Side-chain changes in a minibinder against Mini-ribonuclease 3

The target is bacterial Mini-ribonuclease 3: MEKENITELTHEEKNKQERNNKEDNKTEKNFLQSVQDTFGKGKLKPSQYSALGLAYIGDGVYDLIIRTIVLDLGNGKVKNFHRMTSNIVKAESQAKVVNAILDSLTDEEMAIFKHGRNAKSATSAKNASITDYRIATGFEALIGYLYLSHEMDRAMELVKEGLTKTELLPYTLS

The starting binder is: VDREALAERLGRPLYEKLDRNASPESMERLARKRRAVVEAIRNGDSEETKQRAAAEFWDAFDVAFEEARQ

All structures and binding effects here are computed, so experiments might show otherwise.

With the starting binder as the reference, L10D/Q51D lowers predicted affinity. Binder Leu10 originally grazes target Asn99, and binder Gln51 hydrogen-bonds to target Arg134. The mutant cannot be placed reliably, and neither aspartate can be blamed separately.

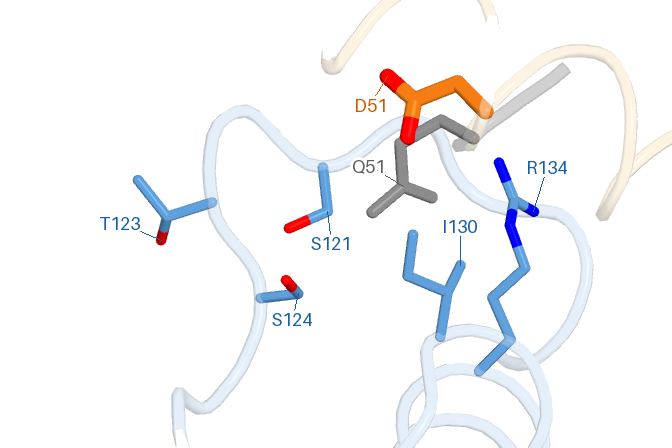
Q51D on the reference pose near target Ile130 and Arg134, with the old side chain gray, the new one orange and target residues blue. Only one of the repeated predictions is pictured each time, with dashes for its possible hydrogen bonds; the discussion ignores those that don't recur across predictions.

The F61I mutant is expected to bind more weakly than the reference. Phe61, on binder helix 4, rests against target Leu102, whereas isoleucine gives no dependable pose. Hydrophobicity alone seems insufficient without the ring's reach.

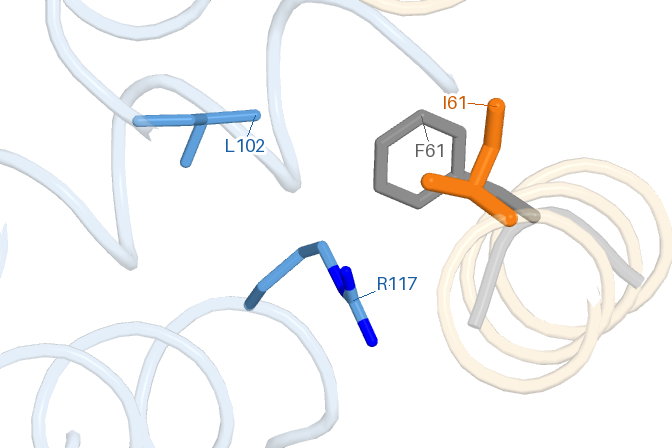
F61I on the reference pose, with target Leu102 and Arg117.

With K17W/D19E in place, modelled binding stays about the same. On binder helix 2, Lys17 packs and forms a salt bridge with target Asp103, while Trp17 finds no lasting partner, nor does either acid at position 19. The pose also changes, which makes the bridge's value hard to judge. The reference stays.

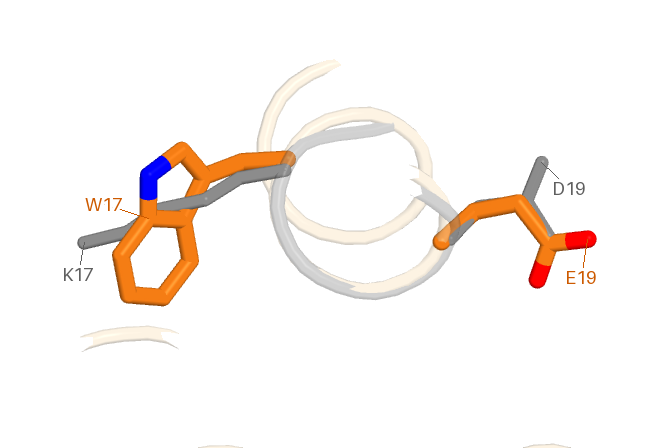
K17W/D19E with the old binder laid onto the new pose and no target residue near enough to draw.

After W58I/D62Y, predicted affinity is lower. Binder Trp58 lies against target Arg117, Thr131, Arg134 and Ile135 and hydrogen-bonds to the Thr131 backbone. Its helix 4 neighbor Asp62 touches target Lys114 and pairs with Arg117. Removing an acid from this basic patch may hurt, but the mutant's pose is uncertain and the changes come together.

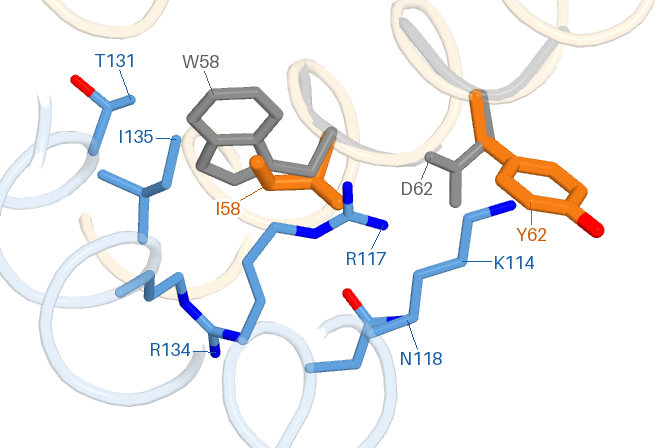
W58I/D62Y on the reference pose, with target Lys114, Arg117, Thr131 and Arg134.

Against the reference, I41E greatly raises predicted affinity. Ile41, on binder helix 3, has no stable target contact. Glu41 packs against target Ser129 and Ile130 and hydrogen-bonds to the Ile130 backbone, where an amide NH would suit a carboxylate. This apparently outweighs a lost hydrogen bond between binder Arg9 and target Thr131. The mutant becomes the reference.

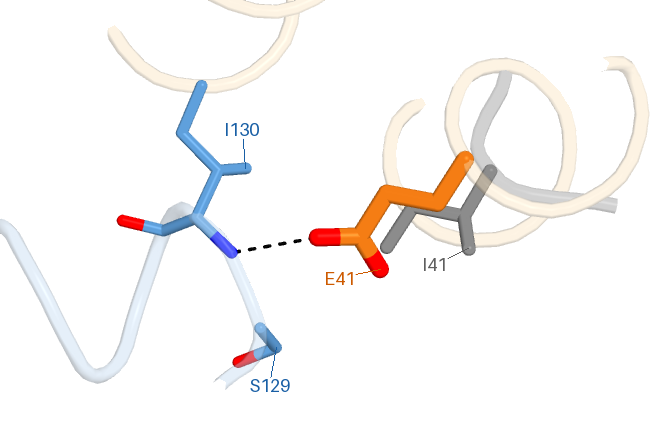
I41E with target Ser129 and Ile130.

The L14Q mutant is predicted to bind far more weakly than the reference. Leu14, on binder helix 2, sits against target Asn99, while glutamine only brushes Asn99 and Leu102. Snug nonpolar packing seems to matter even beside a polar partner.

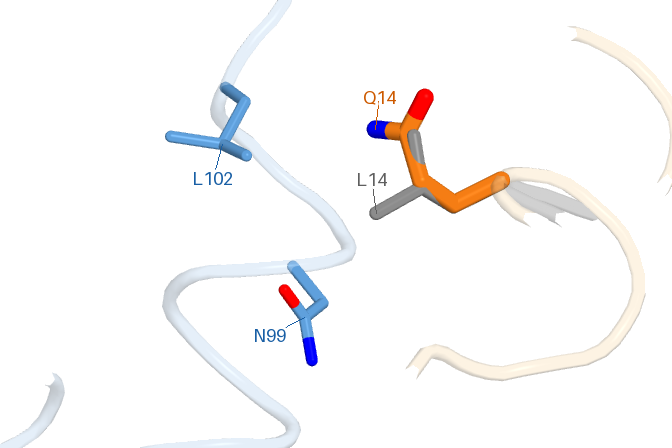
L14Q with target Asn99 and Leu102.

With L10V in helix 1, the binder is expected to bind much worse. Both residues hydrogen-bond to target Asn99 through their backbone, so the contacts do not explain the drop. The shorter, beta-branched valine may support the helix less well.

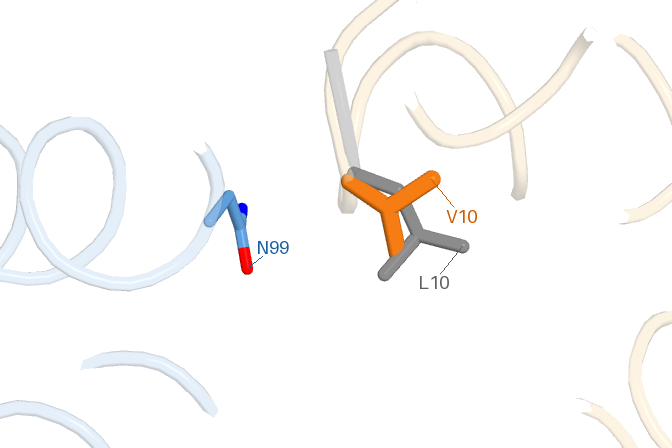
L10V with target Asn99.

After R9K/A55Q, computed affinity is higher. On binder helix 1, Lys9 keeps arginine's salt bridge to target Asp132 and adds hydrogen bonds to Ser129 and Thr131. On helix 4, where Ala55 has no steady partner, the longer Gln55 packs against target Asn118 and hydrogen-bonds to it and Arg134. Either change could be responsible, and both enter the reference.

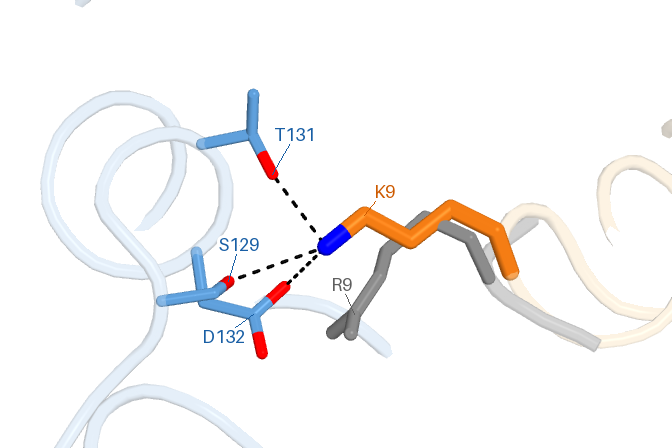
R9K with target Ser129, Thr131 and Asp132.

Relative to this reference, E41D/A54G sharply lowers predicted affinity. Binder Asp41 loses glutamate's hold on target Ile130 and only skims Ser129. Binder Gly54 trades alanine's packing against Ile130 for glancing contact with it and Thr131. Binder Trp58 regains its bond to the Thr131 backbone, but either shortening may cost more, and glycine also tends to loosen helices.

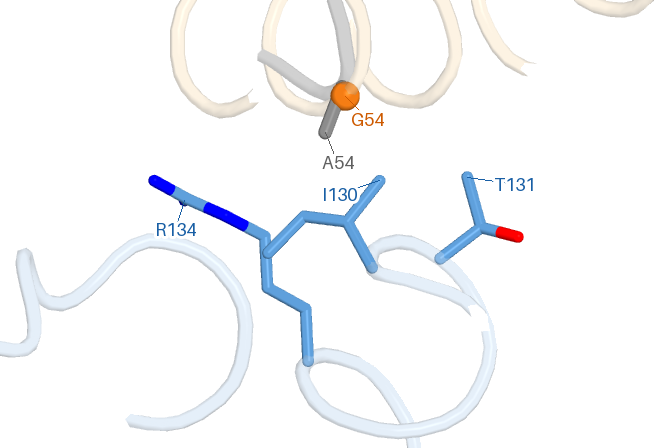
A54G with target Ile130, Thr131 and Arg134.

The V37L mutant is expected to show weaker binding than the reference. On binder helix 3, leucine meets target Thr131 as valine does, but the surroundings shift. Binder Lys9 gains packing against Thr131, and binder Lys50 against target Ile130. Meanwhile, binder Glu41 and Gln51 lose packing against target Ser129 and Ile130, respectively, and binder Glu47 loses a hydrogen bond to target Ser124. The extra bulk may disturb the fit.

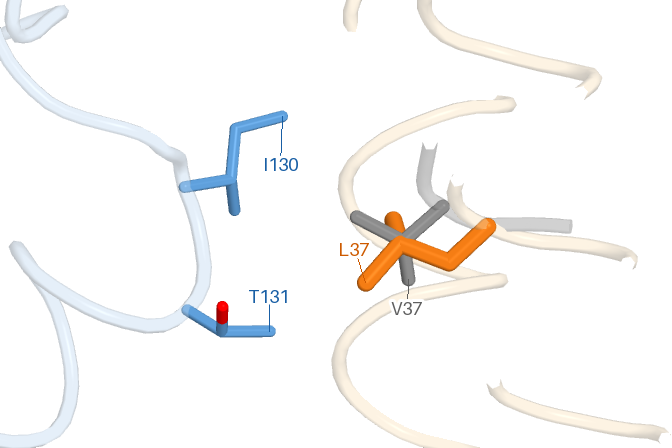
V37L with target Ile130 and Thr131.

With W58S in place, modelled binding improves. The binder gives up tryptophan's broad packing, but Ser58 still touches target Arg117 and now hydrogen-bonds to it. Binder Arg34 gains a hydrogen bond to target Thr131, and binder Ala54 packs against target Arg134. A small polar residue may let its neighbors settle while offering a bond that the earlier isoleucine cannot. This mutant is the new reference.

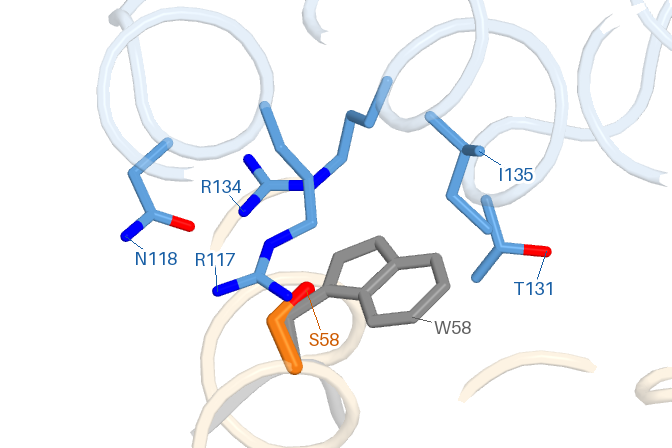
W58S with target Arg117, Thr131, Arg134 and Ile135.

After Q55R/F61L, predicted affinity is much lower. Binder Arg55 still touches target Asn118 but loses glutamine's hydrogen bonds and brings positive charge near target Arg134. Binder Leu61 loses the ring's contact with target Leu102, and the hydrogen bonds from binder Arg34 and Ser58 disappear. New packing by binder Leu14 on target Leu102 and binder Phe65 on target Asp103 apparently cannot compensate. Both changes are plausible causes.

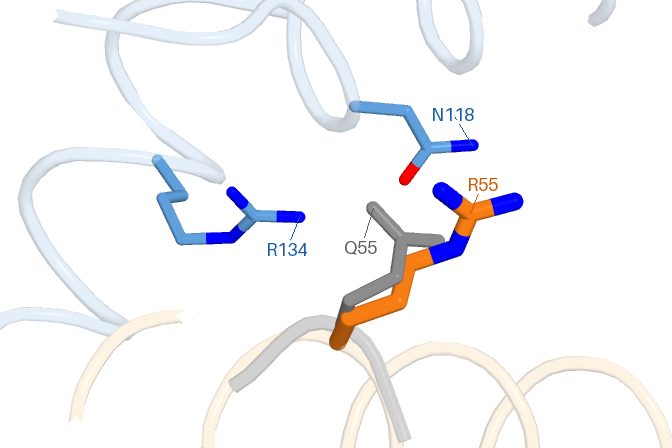
Q55R with target Asn118 and Arg134.

Compared with the reference, E41R greatly reduces computed affinity. No trustworthy pose emerges, but arginine cannot accept a backbone hydrogen bond from target Ile130 as glutamate can. Together with the isoleucine and aspartate mutants' contacts, this suggests that binder position 41 needs an acceptor with enough reach.

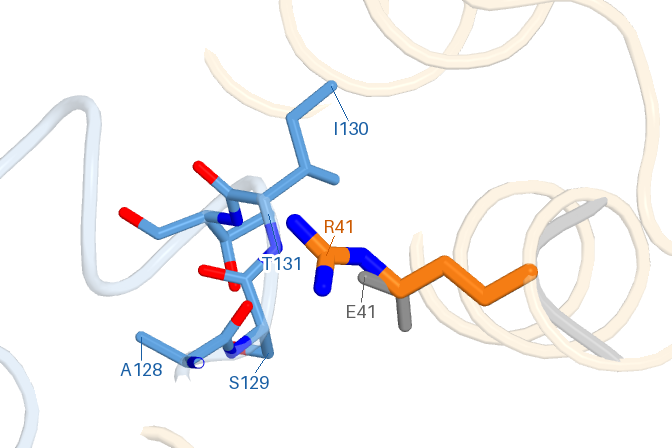
E41R on the reference pose, with target Ser129 and Ile130.

The L10E/F65W mutant is predicted to bind far more weakly. Binder Glu10 hydrogen-bonds to target Asn99 in place of leucine's backbone bond. On helix 4, Trp65 keeps phenylalanine's contacts with target Leu102 and Met110 and adds Asp103. Binder Leu14 gains contact with Leu102, while binder Lys9 loses its bond to target Ser129. These contacts hardly explain so large a drop, though every mutant replacing Leu10 has fared worse.

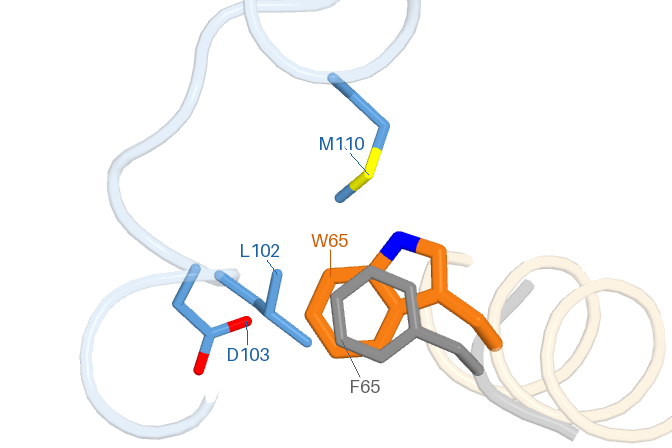
F65W with target Leu102, Asp103 and Met110.

With F57Y in place, the binder is expected to bind much worse. Phe57, on binder helix 4, leans on target Thr131, and the mutant has no reliable pose. The added hydroxyl may lack room or a polar partner.

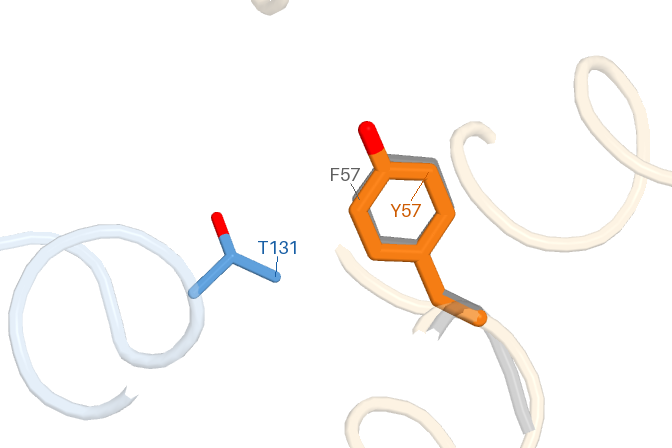
F57Y on the reference pose, with target Thr131.

After G11L/Q55R, modelled affinity is far lower. Binder Gly11 lies in a loop without steady target contact, while binder Gln55 bonds to target Asn118 and Arg134. With the mutant's placement uncertain, both loop strain from leucine and repulsion from arginine remain possible explanations.

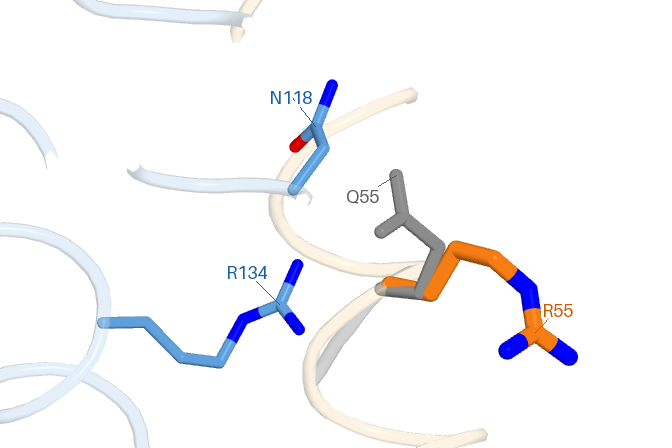
Q55R on the reference pose, with target Asn118 and Arg134.

Against the reference, V37A/K50Q leaves predicted affinity about level. Binder Ala37 retains little of valine's contact with target Thr131, while Gln50, on helix 4, packs against target Ile130, which lysine only grazes. Binder Leu10 and Arg34 lose their hydrogen bonds to the target, and binder Gln51 its packing against Ile130. Gains and losses may cancel, and neither change is kept.

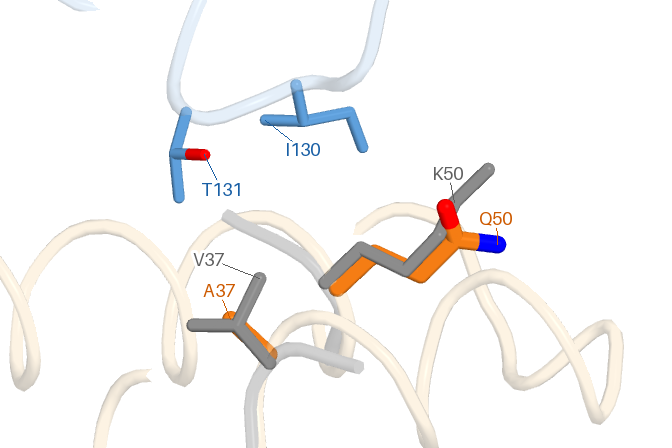
V37A/K50Q with target Ile130 and Thr131.

The best design carries R9K/I41E/A55Q/W58S and is predicted to bind far better than the start, with a confidently modelled interface: VDREALAEKLGRPLYEKLDRNASPESMERLARKRRAVVEAERNGDSEETKQRAAQEFSDAFDVAFEEARQ

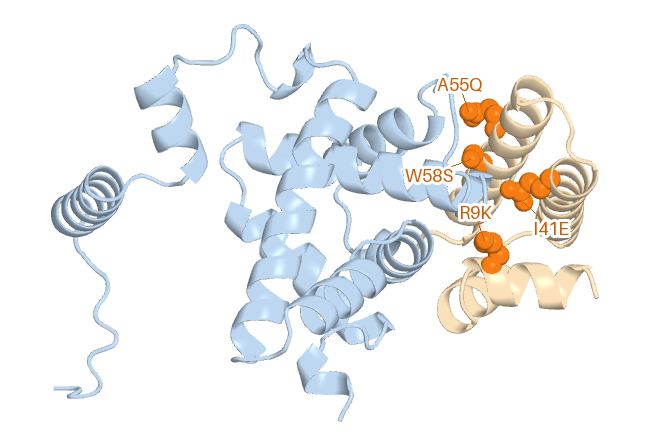
The final complex, with the target pale blue, the binder pale orange and the side chains that differ from the start as orange spheres.

For this target, the predictions favor polar side chains of suitable length and charge. The clearest case is binder Glu41, which reaches the backbone of target Ile130. Small Ser58 is preferred to tryptophan beside target Arg117. Binder Lys9, facing target Asp132, and Gln55, facing target Asn118 and Arg134, are supported as a pair. The favored design also keeps salt bridges from binder Lys17, Asp62 and Arg69 to target Asp103, Arg117 and Asp107, respectively, though none is tested alone.

For packing, the predictions favor binder Leu10 and Leu14 near target Asn99, Val37 and Phe57 against target Thr131, Ala54 against target Ile130, and Phe61 and Phe65 over target Leu102. They disfavor replacing those leucines, enlarging Val37, adding a hydroxyl to Phe57, removing the ring of Phe61 or placing arginine at binder position 41. On the evidence of paired changes, arginine at binder position 55, close to target Arg134, is probably best avoided too.